The target was the PrcB C-terminal domain-containing protein from Planctomycetota.

Target sequence: MLVGAVAIVGCQLDKPGPTTLPADAEELPILWQTSGTYSRLTKAVRLVIRDAGTLAQVPLCEVPVNFETEMVLLAGLGPTPRSDCGIIIQQAWKKNGRIWVLERQVYPGSQMSSGLRPASPWTVVVVPRSDLDVEGYSSSPPRGLLLPGSPPH

Starting binder: GEEEYTAEEAAYPFMLTFYDGMEWADKHIKKGANTDEAVKIANEYLEKLNEIFDPVEDGTEEEIKEAAKEAEKAGKEFMKKLKKFVEKNQ

Computed backbone of the complex, before any changes:
Amino acid sequence: MLVGAVAIVGCQLDKPGPTTLPADAEELPILWQTSGTYSRLTKAVRLVIRDAGTLAQVPLCEVPVNFETEMVLLAGLGPTPRSDCGIIIQQAWKKNGRIWVLERQVYPGSQMSSGLRPASPWTVVVVPRSDLDVEGYSSSPPRGLLLPGSPPH
Amino acid sequence: GEEEYTAEEAAYPFMLTFYDGMEWADKHIKKGANTDEAVKIANEYLEKLNEIFDPVEDGTEEEIKEAAKEAEKAGKEFMKKLKKFVEKNQ
């Protein structure tokens, strides 16, 4: 599997993916989502998590998930030089035997309002369980994903 | 640990350098300074760290030690550029 996706940092508006949901797509409802600005994530990451053992390897927050019927999507930007960036997962859907995820990076504008405070923004969602591949998301966390000694949150 | 020296452990001080350096710069630049150059400096450093440590994720101790030497050079260059940026924007 591809490991070590390059940590592309900085806030980016209008990230890729379809701008509209295809008419024949089956929407995957987002059952729960939370996001954070700070974490110990050391690199950009996109994970689909289908079991508690895997979730325990990336302890960003407590996730109310039942893995018998649900699964977790996790997106992290990795270290950013500015804390005014964020990420959320806006939609997910099934199409052509795959799951697609529409992400949105939150960028508070072009002004210098936040200075240079470093962060590592992330988002976590719960969706209905599916064994389909999730485009752009891996089922295996990369090694070295968390800074050593991070407490679980 | 006594039996393993991992790329993760070797990279840790350089991630601290990133966080400490950026917090230091944030505290010393004037309000309203254009931060584009500092963002570029920071992104280049983070990219360099990934380039240095990703190939040795499963590396031997010798390979990881060589990566750490390269990371030390990258960290010094990062701080040098960041200090110059701060001097221009205090």

All the structures and binding outcomes here were computed, and none was measured.

The first mutant, Y19S/H28E/D58G, seemed to hurt predicted binding badly, and the model could not place it reliably on the target. In the starting binder, Y19 on the first helix had rested against the target's P118, and D58 in a loop had formed a salt bridge with the target's R143. Serine and glycine probably could not replace those contacts. Binder H28 had made no consistent contact.

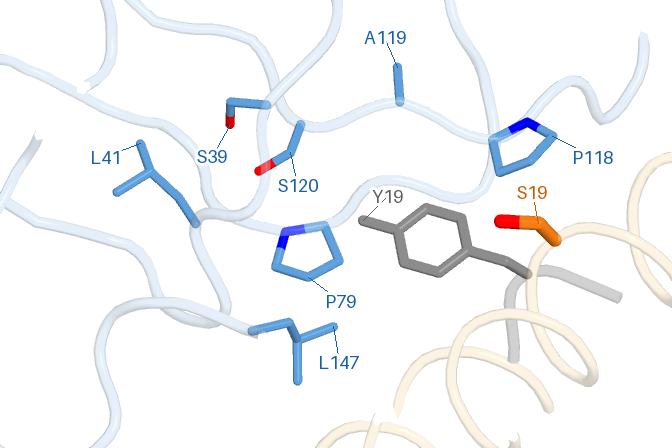
Y19S near target P118, A119 and S120, with the old side chain gray, the new one orange and the target's residues blue. Only one of the repeated predictions is pictured each time, with dashes for its possible hydrogen bonds; the description keeps to bonds found in a majority of the models.

With E8Q/A33V, the predicted affinity rose, making this the best design so far. The binder settled into a different position, and residue 8 on its first helix, now uncharged, traded the target's G144 for P148. Neither alanine nor valine at loop position 33 made a lasting contact, so the glutamine was the likelier contributor, though it was not tested alone.

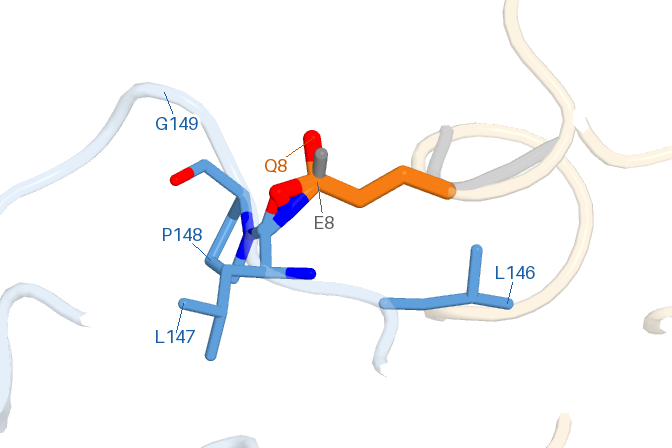
E8Q near target L146, L147 and P148, with the old binder laid onto the new pose.

The binder bearing T35I/A42G/N43Y was predicted to stick less well than the best design so far. Its loop residue T35 had hydrogen-bonded to the target's R82 and the backbone of S114. Isoleucine lay against target R82 and L116 but could not make those bonds, and binder D36 lost its salt bridge to R82. On the second helix, Y43 kept the asparagine's contact with target P81, while G42, lacking alanine's methyl group, hardly reached it.

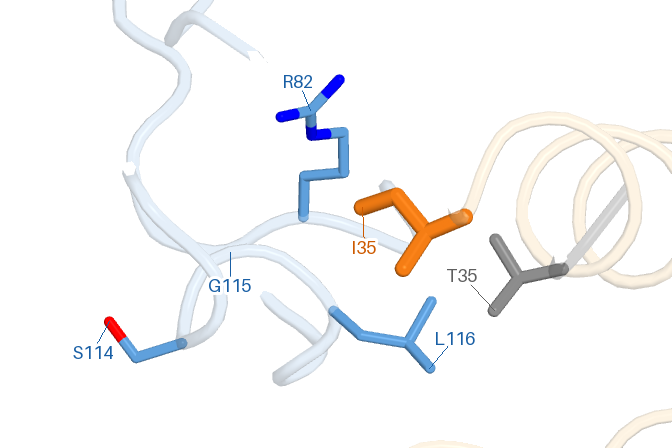
T35I beside target R82, S114 and L116.

The Y19M/D26F changes, both on the first helix, appeared to weaken binding in the model. Binder Y19 had been touching the target's P118 and A119 and hydrogen-bonding to S120, whereas methionine kept only P118. Binder F26 stayed against target L116 but gave up the aspartate's hydrogen bond to its backbone. The binder also moved, and the loss of polar contacts may have outweighed the added hydrophobic surface.

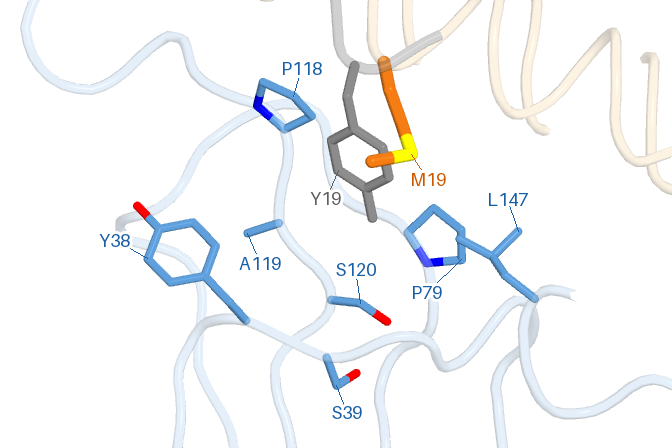
Y19M near target P118, A119 and S120.

With Y19M/D26F/D58I, the computed affinity again fell below that of the best design so far. Binder F26 now reached the target's S113, S114, L116 and R117, but M19 still touched only P118, and I58 lost the salt bridge to target R143. The phenylalanine's wider reach was apparently not enough to compensate.

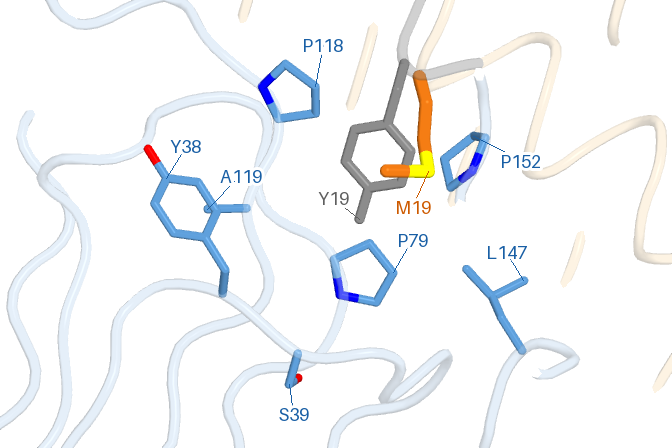
Y19M near target P118, A119 and P152.

The binder bearing M15W/D26F/T35I was predicted to hold the target far more tightly, and it became the best design so far. On its first helix, M15 had touched only target P79, while the larger tryptophan spanned T42, P79 and L147. The binder shifted, and F26 nestled among the target's P81, R82, M112, L116 and R117. Binder I35 exchanged the threonine's hydrogen bonds for contact with target M112 and a backbone bond to S110, and binder E23 gained a salt bridge to target R117.

Both D26F and T35I had appeared in losing mutants, so their value probably depended on the surrounding residues, perhaps the new W15 or the retained Y19.

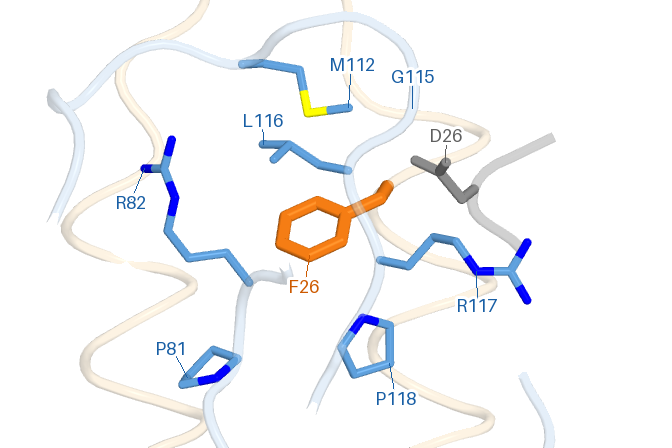
D26F among target P81, R82, M112, L116 and R117.

The E9N/N43Y/L46R changes seemed to help predicted binding, and they were carried forward in the new best design so far. On the binder's second helix, L46 had simply leaned on target P79. Arginine kept that contact and added hydrogen bonds to the backbone of L77 and P79, a natural use of a long side chain tipped with hydrogen-bond donors. Binder Y43 covered target T80 as well as P81, and binder N50 gained a hydrogen bond to target T42. Position 9 only grazed target P148 before and after.

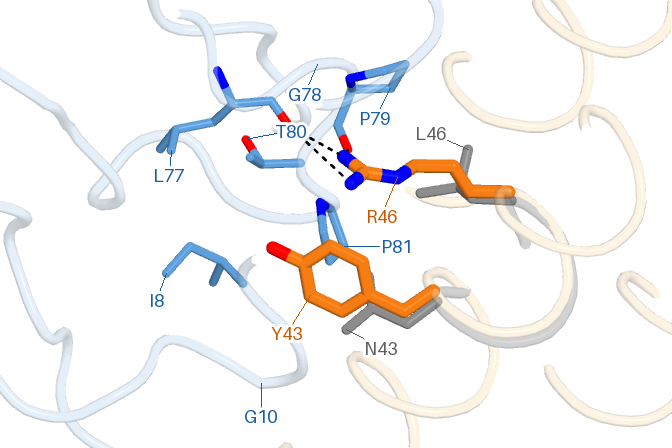
L46R and N43Y along target L77, G78, P79, T80 and P81.

With E23Q/V33P/R46Y, the predicted affinity dropped steeply, and no dependable complex emerged. Each change threatened a polar contact. Glutamine lacked binder E23's charge for pairing with target R117, and tyrosine was unlikely to reproduce R46's bonds to the target backbone. Binder V33 had by then formed a backbone hydrogen bond with target M112, which proline, having no amide hydrogen, might have disrupted.

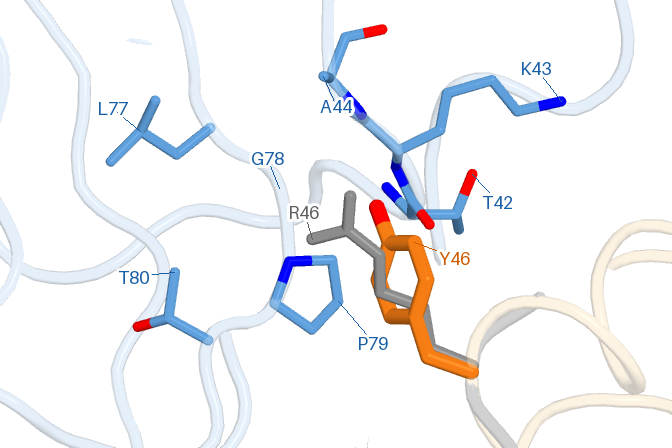
R46Y near target L77, G78 and P79, with the mutant laid onto the earlier design's pose.

The binder bearing Y19P/F26E/I35A was expected to stick far less well than the best design so far. Its Y19 had reached the target's P118, A119, S120, P152 and H153. Proline kept only P118 and may also have strained the helix. Binder E26 formed a salt bridge with target R117, but both it and A35 lost touch with M112. As the binder moved, its I29 and G32 also let go of that methionine.

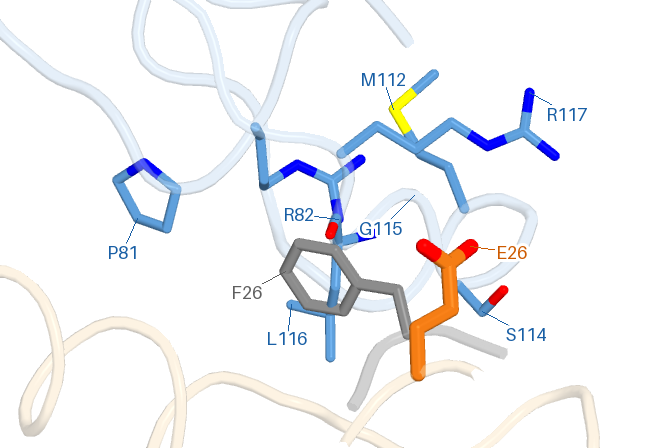
F26E near target M112, L116 and R117.

The Y19L/Y43F/E57R changes appeared to hurt modelled binding. Leucine at binder position 19 again held only target P118. In the loop after the second helix, binder E57 had formed a salt bridge with target R143, and arginine removed it while bringing positive charge close to target K43. Binder F43 kept the tyrosine's contacts with target T80 and P81, making it the least obvious culprit.

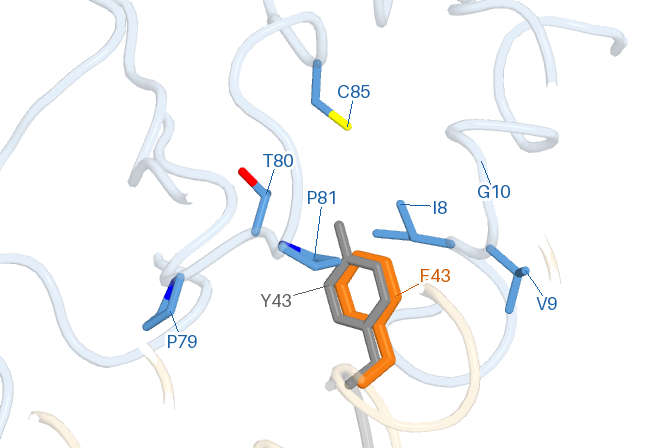
Y43F beside target P79, T80 and P81.

With Q8E/Y19A/E23K, the computed affinity fell sharply. Binder Q8 had been hydrogen-bonding to the backbone of target L146 and L147, but glutamate, which has no side-chain amide to donate such bonds, touched only G144. Binder A19 scarcely reached target P118, and K23 replaced the salt bridge to target R117 with a likely repulsion.

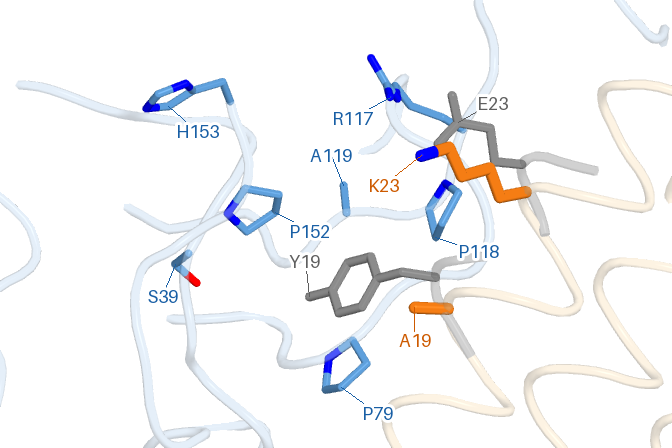
Y19A and E23K near target R117, P118, A119, P152 and H153.

The binder bearing V39T/D54P, both on the second helix, was predicted to stick less well than the best design so far. Threonine kept the valine's contact with target P81. Proline, however, lost binder D54's salt bridge to target K43 and its backbone hydrogen bond to R143, and nearby binder N50 lost its bond to target T42. That pointed to the proline, which both removed a charge and suited a helix poorly.

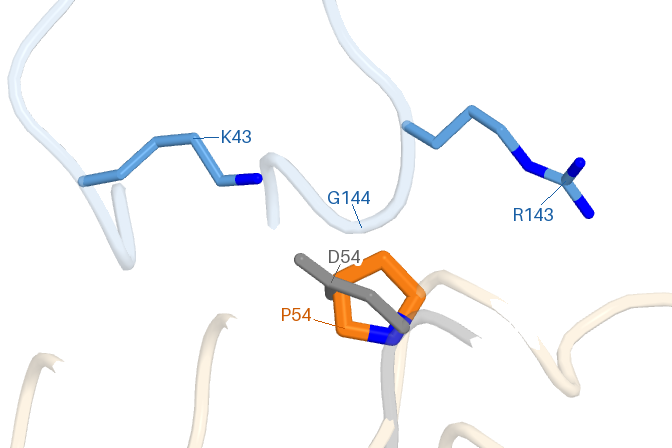
D54P near target K43, R143 and G144.

The N9V/M22I/F26D changes seemed to do little to predicted binding, and they were not kept. Binder D26 gave up most of the phenylalanine's contacts but hydrogen-bonded to target S114. On the same helix, I22 added target L116 and R117 to the methionine's P81 and P118, and V9 made firmer contact with target P148. These gains may have offset the losses, so an aromatic ring at 26 was not indispensable in this combination.

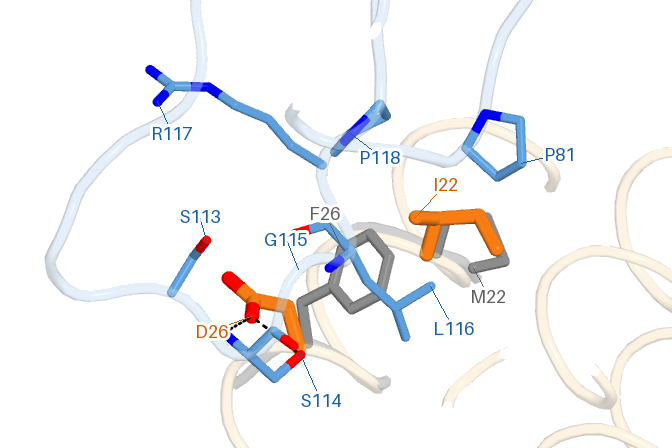
F26D and M22I near target P81, S114, L116, R117 and P118.

With F18L/I35Y, the predicted affinity fell a long way. Binder F18, on the first helix, had lain across the target's P79, T80 and P81, while the smaller leucine only brushed P79 and P118. Binder Y35 touched target L116 in place of S110 and M112, and binder F26 lost target M112 and R117. Too little bulk at 18, too much at 35, or both could have loosened the fit.

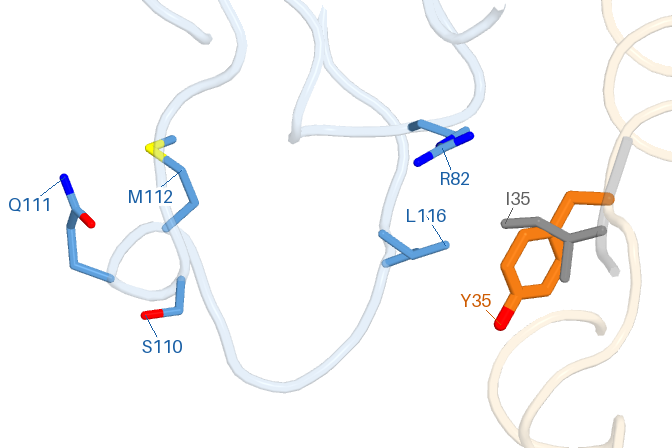
I35Y near target S110, M112 and L116.

The binder bearing Y19D/D20E/D54P was expected to bind more weakly than the best design so far. Its D19 retained only target P118, and P54 again forfeited the salt bridge to target K43, either of which could have contributed. Binder position 20, on the first helix, went from grazing target H153 to making no regular contact.

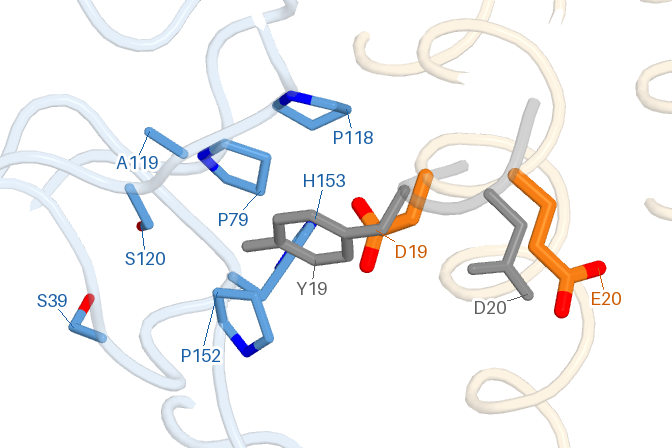
Y19D and D20E near target P118, S120, P152 and H153.

The Q8E/D36A/Y43F changes seemed to hurt predicted binding severely. Glutamate at binder position 8 again lost the bonds to the backbone of target L146 and L147, although it still touched P148. At the start of the binder's second helix, A36 could not keep the aspartate's hydrogen bond to target S110. Binder F43 still covered target T80 and P81, so the lost hydrogen bonds were the more plausible cause.

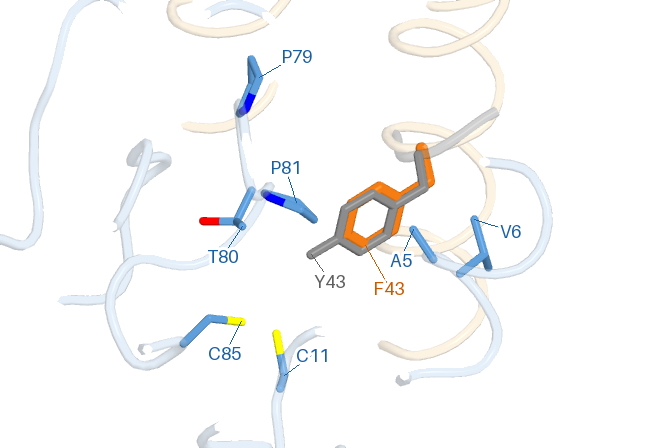
Y43F beside target P79, T80 and P81.

The best design overall carried E8Q/E9N/M15W/D26F/A33V/T35I/N43Y/L46R. It had a confidently modelled interface and was predicted to bind far better than the starting binder.

Final binder: GEEEYTAQNAAYPFWLTFYDGMEWAFKHIKKGVNIDEAVKIAYEYREKLNEIFDPVEDGTEEEIKEAAKEAEKAGKEFMKKLKKFVEKNQ

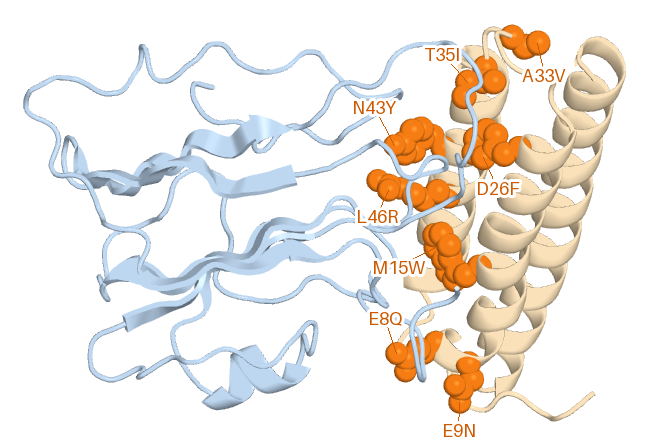
The whole final complex, with the target pale blue, the binder pale orange and the side chains that differ from the start as orange spheres.

Since changes always came in groups, the lessons for single positions remained inferences. The predictions favored aromatic side chains against the target's proline-rich loops, with binder W15 and F18 at P79, and tyrosine at 43 over T80 and P81, where phenylalanine made the same contacts. Binder Y19 bridged target P118, S120 and the C-terminal tail, and every mutant that replaced it fared worse. Around target M112, the favored pair was binder F26 and I35, although aspartate at 26 was tolerated alongside I22 and V9.

The predictions also favored hydrogen-bond donors facing the target's backbone, namely binder Q8 at L146 and L147 and binder R46 at L77 and P79. Binder D36 and N50 added bonds to target S110 and T42. The target's positive residues were best met with acids: binder E23 for R117, D54 for K43, and E57 and D58 for R143. The things to avoid, going by the predictions, were positive charge at binder positions 23 and 57, glutamate at 8, smaller side chains at 18 and 19, alanine or tyrosine at 35, and proline in the contacting helices or at loop position 33.